The target is 4-hydroxy-4-methyl-2-oxoglutarate aldolase from Stenotrophomonas koreensis.

Target sequence: MSWTTPDLSDRFPQATVVCLPWRHYGGHARFHGRVVTVRAPADNSRVRELANQPGHGRVLVVDGGGDTAHALLGDLVAAAAVANGWAGVVIHGCVRDVEAVAGMALGVAALGSCPRKTDKQGLGEVDVVLQFGGARIVPGQWIFVDASGVVVLDEHQATAALAEATGATV

Starting minibinder sequence: SSPPAAALANLSPQEGLRLLQFLMRKVAEHAEEAEAAGISPEESEDAEDIRGLQRILADPEFMQRIARNLQQ

The two are predicted to dock like this:
């Protein structure tokens, strides 16, 4: 992969940059994929459900409202995401089990860590538009994550960026 | 063929083995913890998470992919 989030931001000046102090917890420091959105109100039920479905190289984008009092992802759900082929998880909120998560073949970007888990009462919404970090994130967009941050592209921009990275021409 | 088996092709041999060992350990620990607490595993707060891992371990294509990954 030859893309970087600074290069994507320069090339696509209108692309969304998700402006938060991201920390990286997964074993993959760079990752990208088509976006699946979850709103998770101190309840990771929808995250668990999606992690246990086929990922097809997609990225879960989880809006926990920036809550630092609960973790929306732990080692069990992260392991399910790896096994089901998710490329990564981007969390507007916190994670736990950070030692275990660091060893997983998964990208994980979040605001921080917290040892407290959420309740699992079946709350949350999937495939909704998210608003955080100065960004509007829509299901079916593409997300790109590296050490510099988080950039969201539309289908056309992502196709162009990925074609250049592989050296493919049409 | 399930999509999980195809997805595992992208793991290194060490990543695949580490995943398998993690899954097996967590399922075993859950059963022991539930027994020690005097509850069935289905009554645990982790039950749904563990059920997901058990489903992965029960998939014969997952085990075949892990074995194939170890030969690479």
């Amino acid at each position: 992969m030859s893309w970087t989030t600074p290069d994507l931001s320069d090339r696509f000046p209108q692309a969304t940059v998700v402006c938060l102090p991201w920390r990286h917890y997964g074993g993959h420091a760079r990752f990208h994929g088509r976006v699946v959105t979850v709103r998770a109100p101190a309840d990771n039920s929808r995250v668990r459900e999606l992690a246990n479905q086929p990922g097809h190289g997609r990225v879960l984008v989880v809006d926990g409202g920036g809550d630092t009092a609960h973790a929306l992802l732990g080692d069990l759900v992260a392991a399910a995401a790896v096994a089901n082929g998710w490329a990564g998880v981007v969390i507007h909120g916190c994670v736990r089990d950070v030692e275990a998560v660091a060893g997983m073949a998964l990208g994980v970007a979040a605001l921080g860590s917290c040892p407290r888990k959420t309740d699992k009462q079946g709350l949350g919404e999937v495939d909704v538009v998210l608003q955080f970090g100065g960004a509007r994130i829509v299901p079916g967009q593409w997300i790109f994550v590296d050490a510099s941050g988080v950039v969201v592209l539309d289908e056309h921009q992502a196709t162009a960026a990925l074609a250049e990275a592989t050296g493919a021409t049409v | 063929s399930s999509p999980p088996a195809a997805a595992l092709a992208n793991l290194s041999p060490q990543e695949g083995l580490r995943l398998l060992q993690f899954l097996m350990r967590k399922v075993a620990e859950h059963a022991e913890e539930a027994e020690a607490a005097g509850i069935s595993p289905e009554e645990s707060e982790d039950a749904e998470d563990i059920r997901g891992l058990q489903r992965i371990l029960a998939d014969p294509e997952f085990m075949q992919r892990i074995a194939r990954n170890l030969q690479q």

All structures and binding outcomes here are computed predictions, not experimental measurements.

The first mutant is I56→F, in the binder's third helix, where the isoleucine packs against the target's A80 and A83. Predicted binding is reduced. The phenylalanine keeps only A83, and binder E48 stops packing against target R48. A rigid ring may be too bulky for this flat alanine surface. The starting design remains the parent sequence.

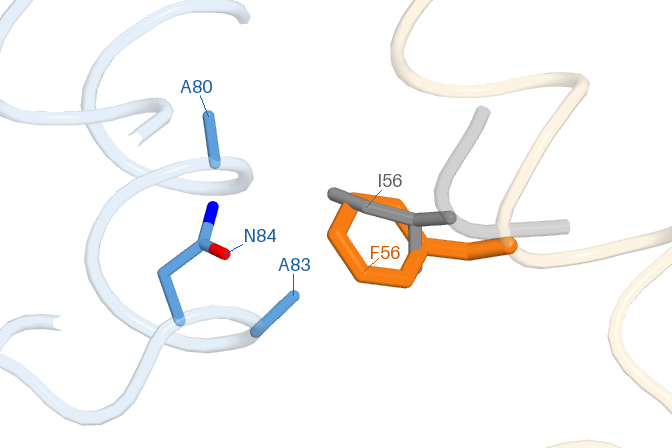
I56→F beside target A80, A83 and N84, with the old side chain in gray, the new one in orange and target residues in blue. The close-ups each come from a single predicted structure, whose polar contacts are dashed; the text counts only contacts that most of the models share.

L11→F/L19→P/D49→K changes three parts of the binder. L11, in a loop, touches target V82; L19, in helix 2, lies on target A79, V82 and A83; and D49, in helix 3, forms a salt bridge with target R48 and packs on L76. Predicted binding is sharply reduced, and the mutant cannot be placed reliably on the target. Proline could break the helix and lysine could repel the arginine, but the effects cannot be separated.

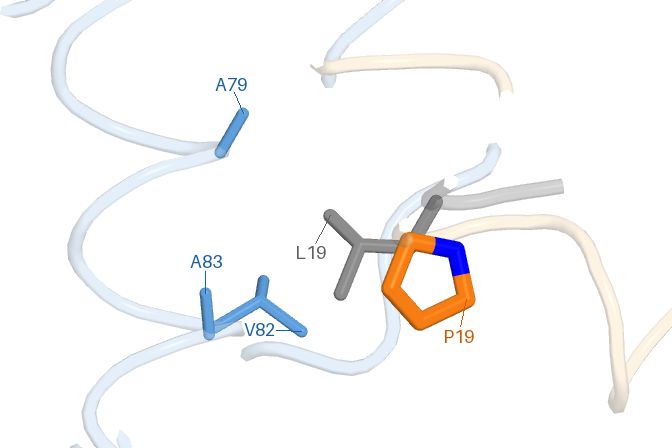
L19→P near target A79, V82 and A83, with the mutant laid onto the parent's pose.

P4→L replaces a proline in helix 1 that only grazes target A83 and N84. Predicted binding is essentially unchanged. The leucine rests on A83, and binder F22 picks up target L76, but a little more nonpolar contact seems to be worth little here. The parent sequence keeps its proline.

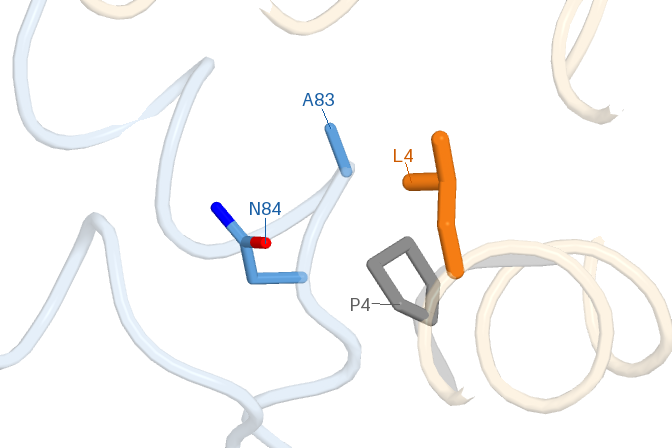
P4→L beside target A83 and N84.

In helix 2, F22→I removes a ring that lies across target D75, A79 and M104. The modelled interface deteriorates badly. Isoleucine hardly reaches A79, and although binder K26 now packs on D75, binder L11 and L19 lose hold of target V82 and A79, respectively. The shorter, branched side chain probably cannot fill the ring's space, loosening the packing around it.

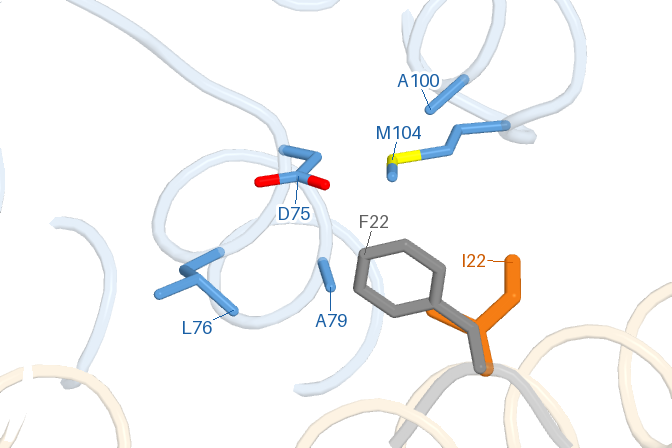
F22→I among target D75, L76, A79, A100 and M104.

Next comes L23→M/A34→V/I56→V. In helix 2, L23 brushes target A79 and A34 has no stable contact with the target; in helix 3, I56 sits on target A80 and A83. Predicted binding is improved, and this mutant becomes the parent sequence. M23 lightly touches A79 and A83, V34 still makes no lasting contact, and V56 keeps only A83, while binder L53 gains target A79. The smaller valine may let helix 3 settle against the alanines, though no single substitution can be given the credit.

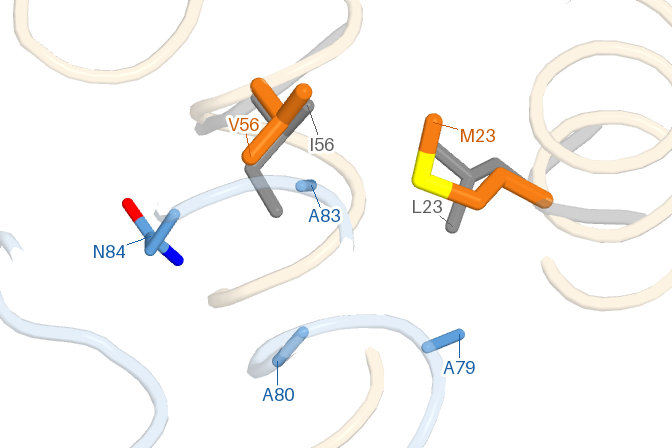
I56→V and L23→M near target A79, A80, A83 and N84.

E45→W alters the binder loop just before helix 3, where the glutamate pairs with target K117. The modelled interface deteriorates. Tryptophan lies against the lysine but cannot balance its charge, so the packing is probably a poor trade for the salt bridge. The substitution is dropped.

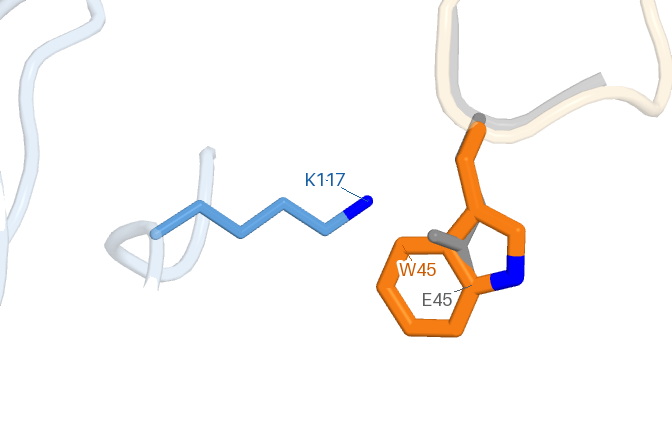
E45→W beside target K117.

K26→I replaces a helix 2 lysine that forms a salt bridge with target D75 and leans on L76. Predicted binding is greatly reduced. Isoleucine still touches L76, but the salt bridge is gone and binder I50 loses its own contact with L76. Lysine likely suits this spot because its hydrocarbon stem covers the leucine while its charged tip meets the aspartate.

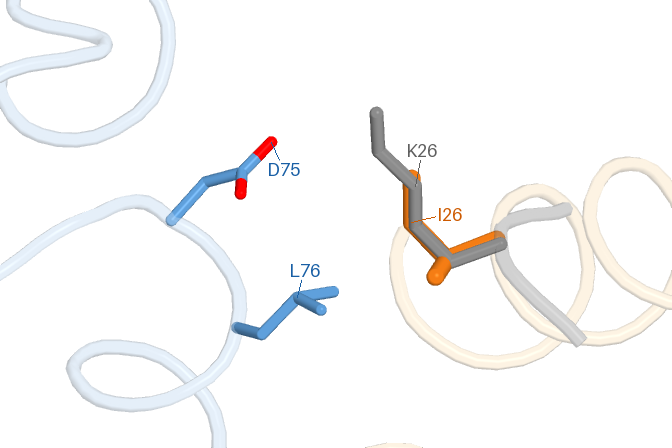
K26→I beside target D75 and L76.

D49→Y changes the helix 3 aspartate, which in this model of the parent sequence packs on target L76 without the salt bridge seen earlier. The modelled interface deteriorates markedly. Tyrosine spreads over target R48, L76 and V77, yet binder L53 loses target A79. The ring may prop the helix away from the surface, and it also removes a negative charge near the arginine.

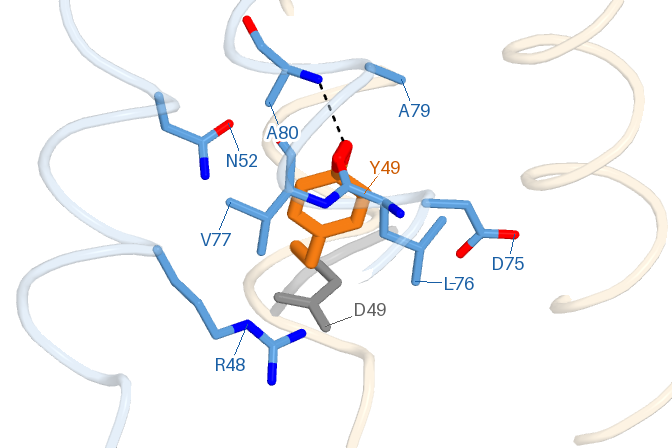
D49→Y among target R48, N52, D75, L76, V77, A79 and A80.

K26→M/E45→W/E48→Y alters binder residues that form salt bridges with target D75, K117 and R48, respectively; K26 also packs on L76, and E48 on R48. Predicted binding is heavily reduced, with no trustworthy pose. The combined loss of charge pairing is a plausible cause, in line with the single mutants at positions 26 and 45. The part played by E48→Y is unknown.

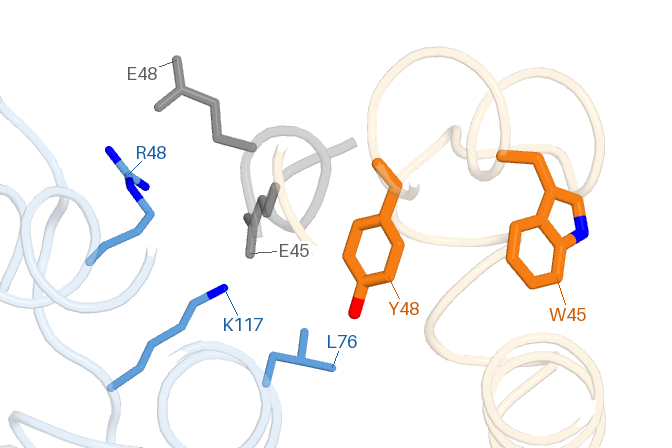
E48→Y and E45→W near target R48, L76 and K117, with the mutant laid onto the parent's pose.

F22→L returns to the binder ring that covers target D75, A79 and M104. Again the modelled interface deteriorates severely. Leucine only skims A79 and M104. Binder M23 gains target A83, but binder A7 and L11 come away from target N84 and V82. Together with the isoleucine mutant, this suggests that being hydrophobic is not enough, and that the site needs the reach and flat face of a ring.

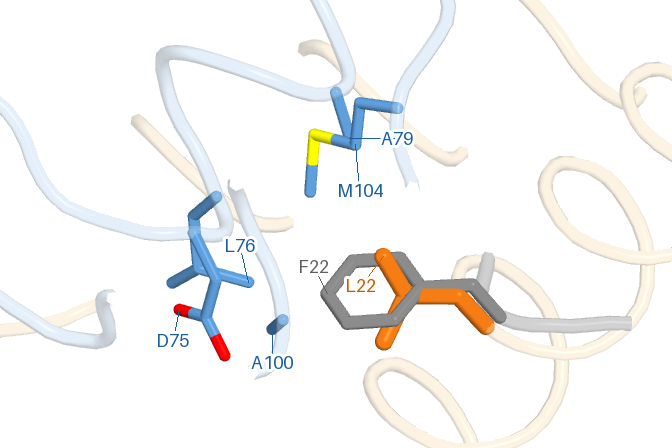
F22→L among target D75, L76, A79, A100 and M104.

L11→G strips the side chain from the binder loop residue that touches target V82. Predicted binding is about the same. Glycine makes no persistent contact with the target, so the leucine's packing appears to be dispensable. The parent sequence retains L11.

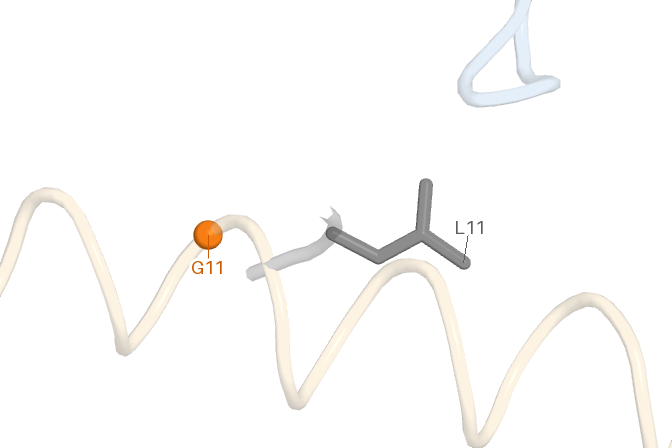
L11→G, with the parent binder laid onto the new pose and no target residue close enough to be drawn.

F22→Y adds a hydroxyl to the ring lying on target D75, A79 and M104. The modelled interface holds roughly steady. Tyrosine hydrogen-bonds to D75 and packs on D75, A100 and M104, giving up A79. Elsewhere, binder M23 gains target A83, and binder E48 loses its salt bridge to target R48. Keeping a six-membered ring probably preserves the fit, but the hydrogen bond brings no net gain, and phenylalanine stays.

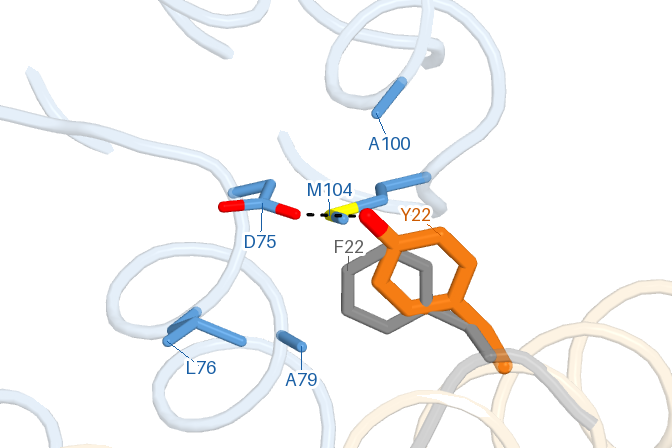
F22→Y among target D75, L76, A79, A100 and M104.

E15→A/D46→N/D49→S neutralizes three acidic binder residues. E15, in helix 2, packs on target A105 and in this model hydrogen-bonds to H28, while D46 and D49, in helix 3, touch target L76. Predicted binding is reduced. N46 and S49 both keep L76, but A15 loses the hydrogen bond and scarcely meets A105, and binder A7 slips off target N84. Either the lost E15 contacts or the weaker negative charge near target R48 could be responsible.

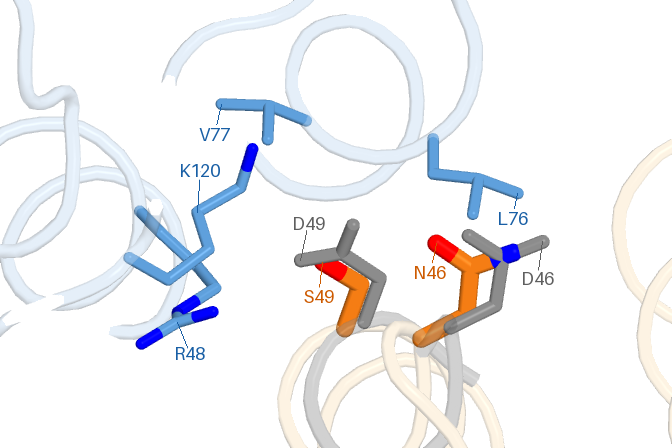
D49→S and D46→N near target R48, L76, V77 and K120.

P4→H revisits the helix 1 proline that sits just within reach of target A83 and N84. The modelled interface improves, and the mutant is taken as the new parent sequence. Histidine forms a hydrogen bond with N84, and binder L11 gains target A105. Since leucine made no difference at this position, the benefit probably comes from giving the asparagine a polar partner.

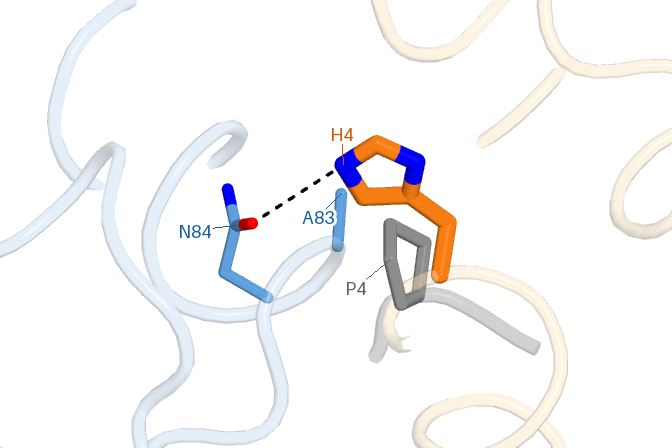
P4→H beside target A83 and N84.

D49→W replaces the helix 3 aspartate, here salt-bridged to target R48 and resting on L76. Predicted binding is reduced by a wide margin. Tryptophan contacts target R48, N52, V77 and A80, and binder F22 gains L76, but the salt bridge disappears. Helix 1 also suffers: P3 leaves target P54, A7 leaves target N84, and H4 swaps its hydrogen bond to N84 for one to the backbone of target A83. As with tyrosine, a large ring here seems to shift the binder at the expense of contacts elsewhere.

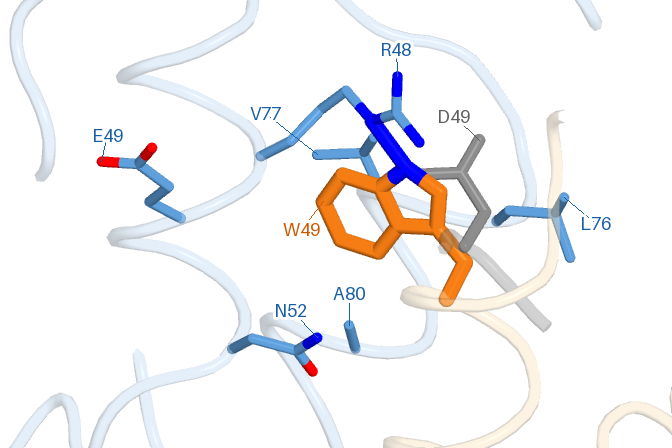
D49→W among target R48, E49, N52, L76, V77 and A80.

E15→T/F22→W/L53→Y spans helices 2 and 3. Binder E15 touches target A105, F22 covers target D75, A79 and M104, and L53 lies on target A79 and A80. Predicted binding is drastically reduced, and no dependable pose emerges. The larger side chains at 22 and 53 may crowd the target helix, but none of these substitutions is tested alone.

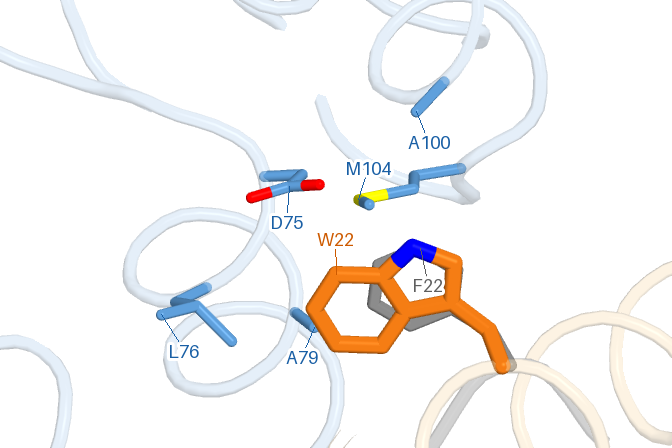
F22→W near target D75, L76, A79, A100 and M104, with the mutant laid onto the parent's pose.

The best design overall carries P4→H/L23→M/A34→V/I56→V. Its interface is modelled with confidence, and its predicted binding is greatly improved over the start.

Final sequence: SSPHAAALANLSPQEGLRLLQFMMRKVAEHAEEVEAAGISPEESEDAEDIRGLQRVLADPEFMQRIARNLQQ

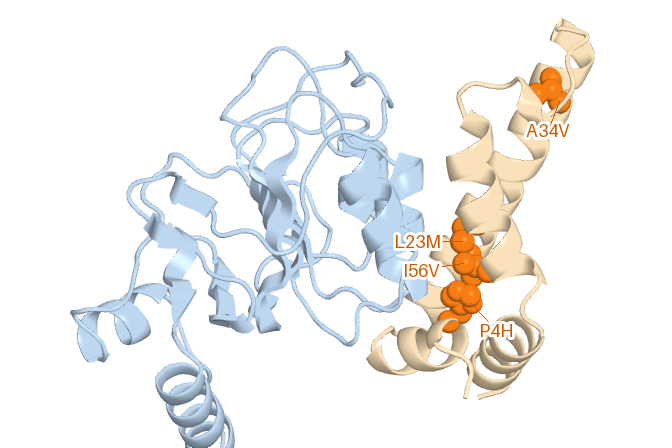
The final complex, with the target in pale blue, the binder in pale orange and the side chains that differ from the start as orange spheres.

The predictions favor a binder that covers the target's helical patch of L76, A79, A80, V82 and A83 with modest nonpolar side chains, such as L19, I50, L53 and V56. Binder position 22 does best with phenylalanine or tyrosine against target D75 and M104. Around this core they favor complementary charges: lysine at 26 for target D75, glutamate at 45 for target K117, and aspartate at 49 for target R48. Binder E48 also pairs with R48, though it is never changed alone. Histidine at 4 adds a useful hydrogen bond to target N84, while the side chain at 11 appears to matter little.

The models disfavor isoleucine or leucine at 22, aromatic rings at 49 or 56, and hydrophobic replacements for the charges at 26 and 45, even when the new side chain still packs against the target.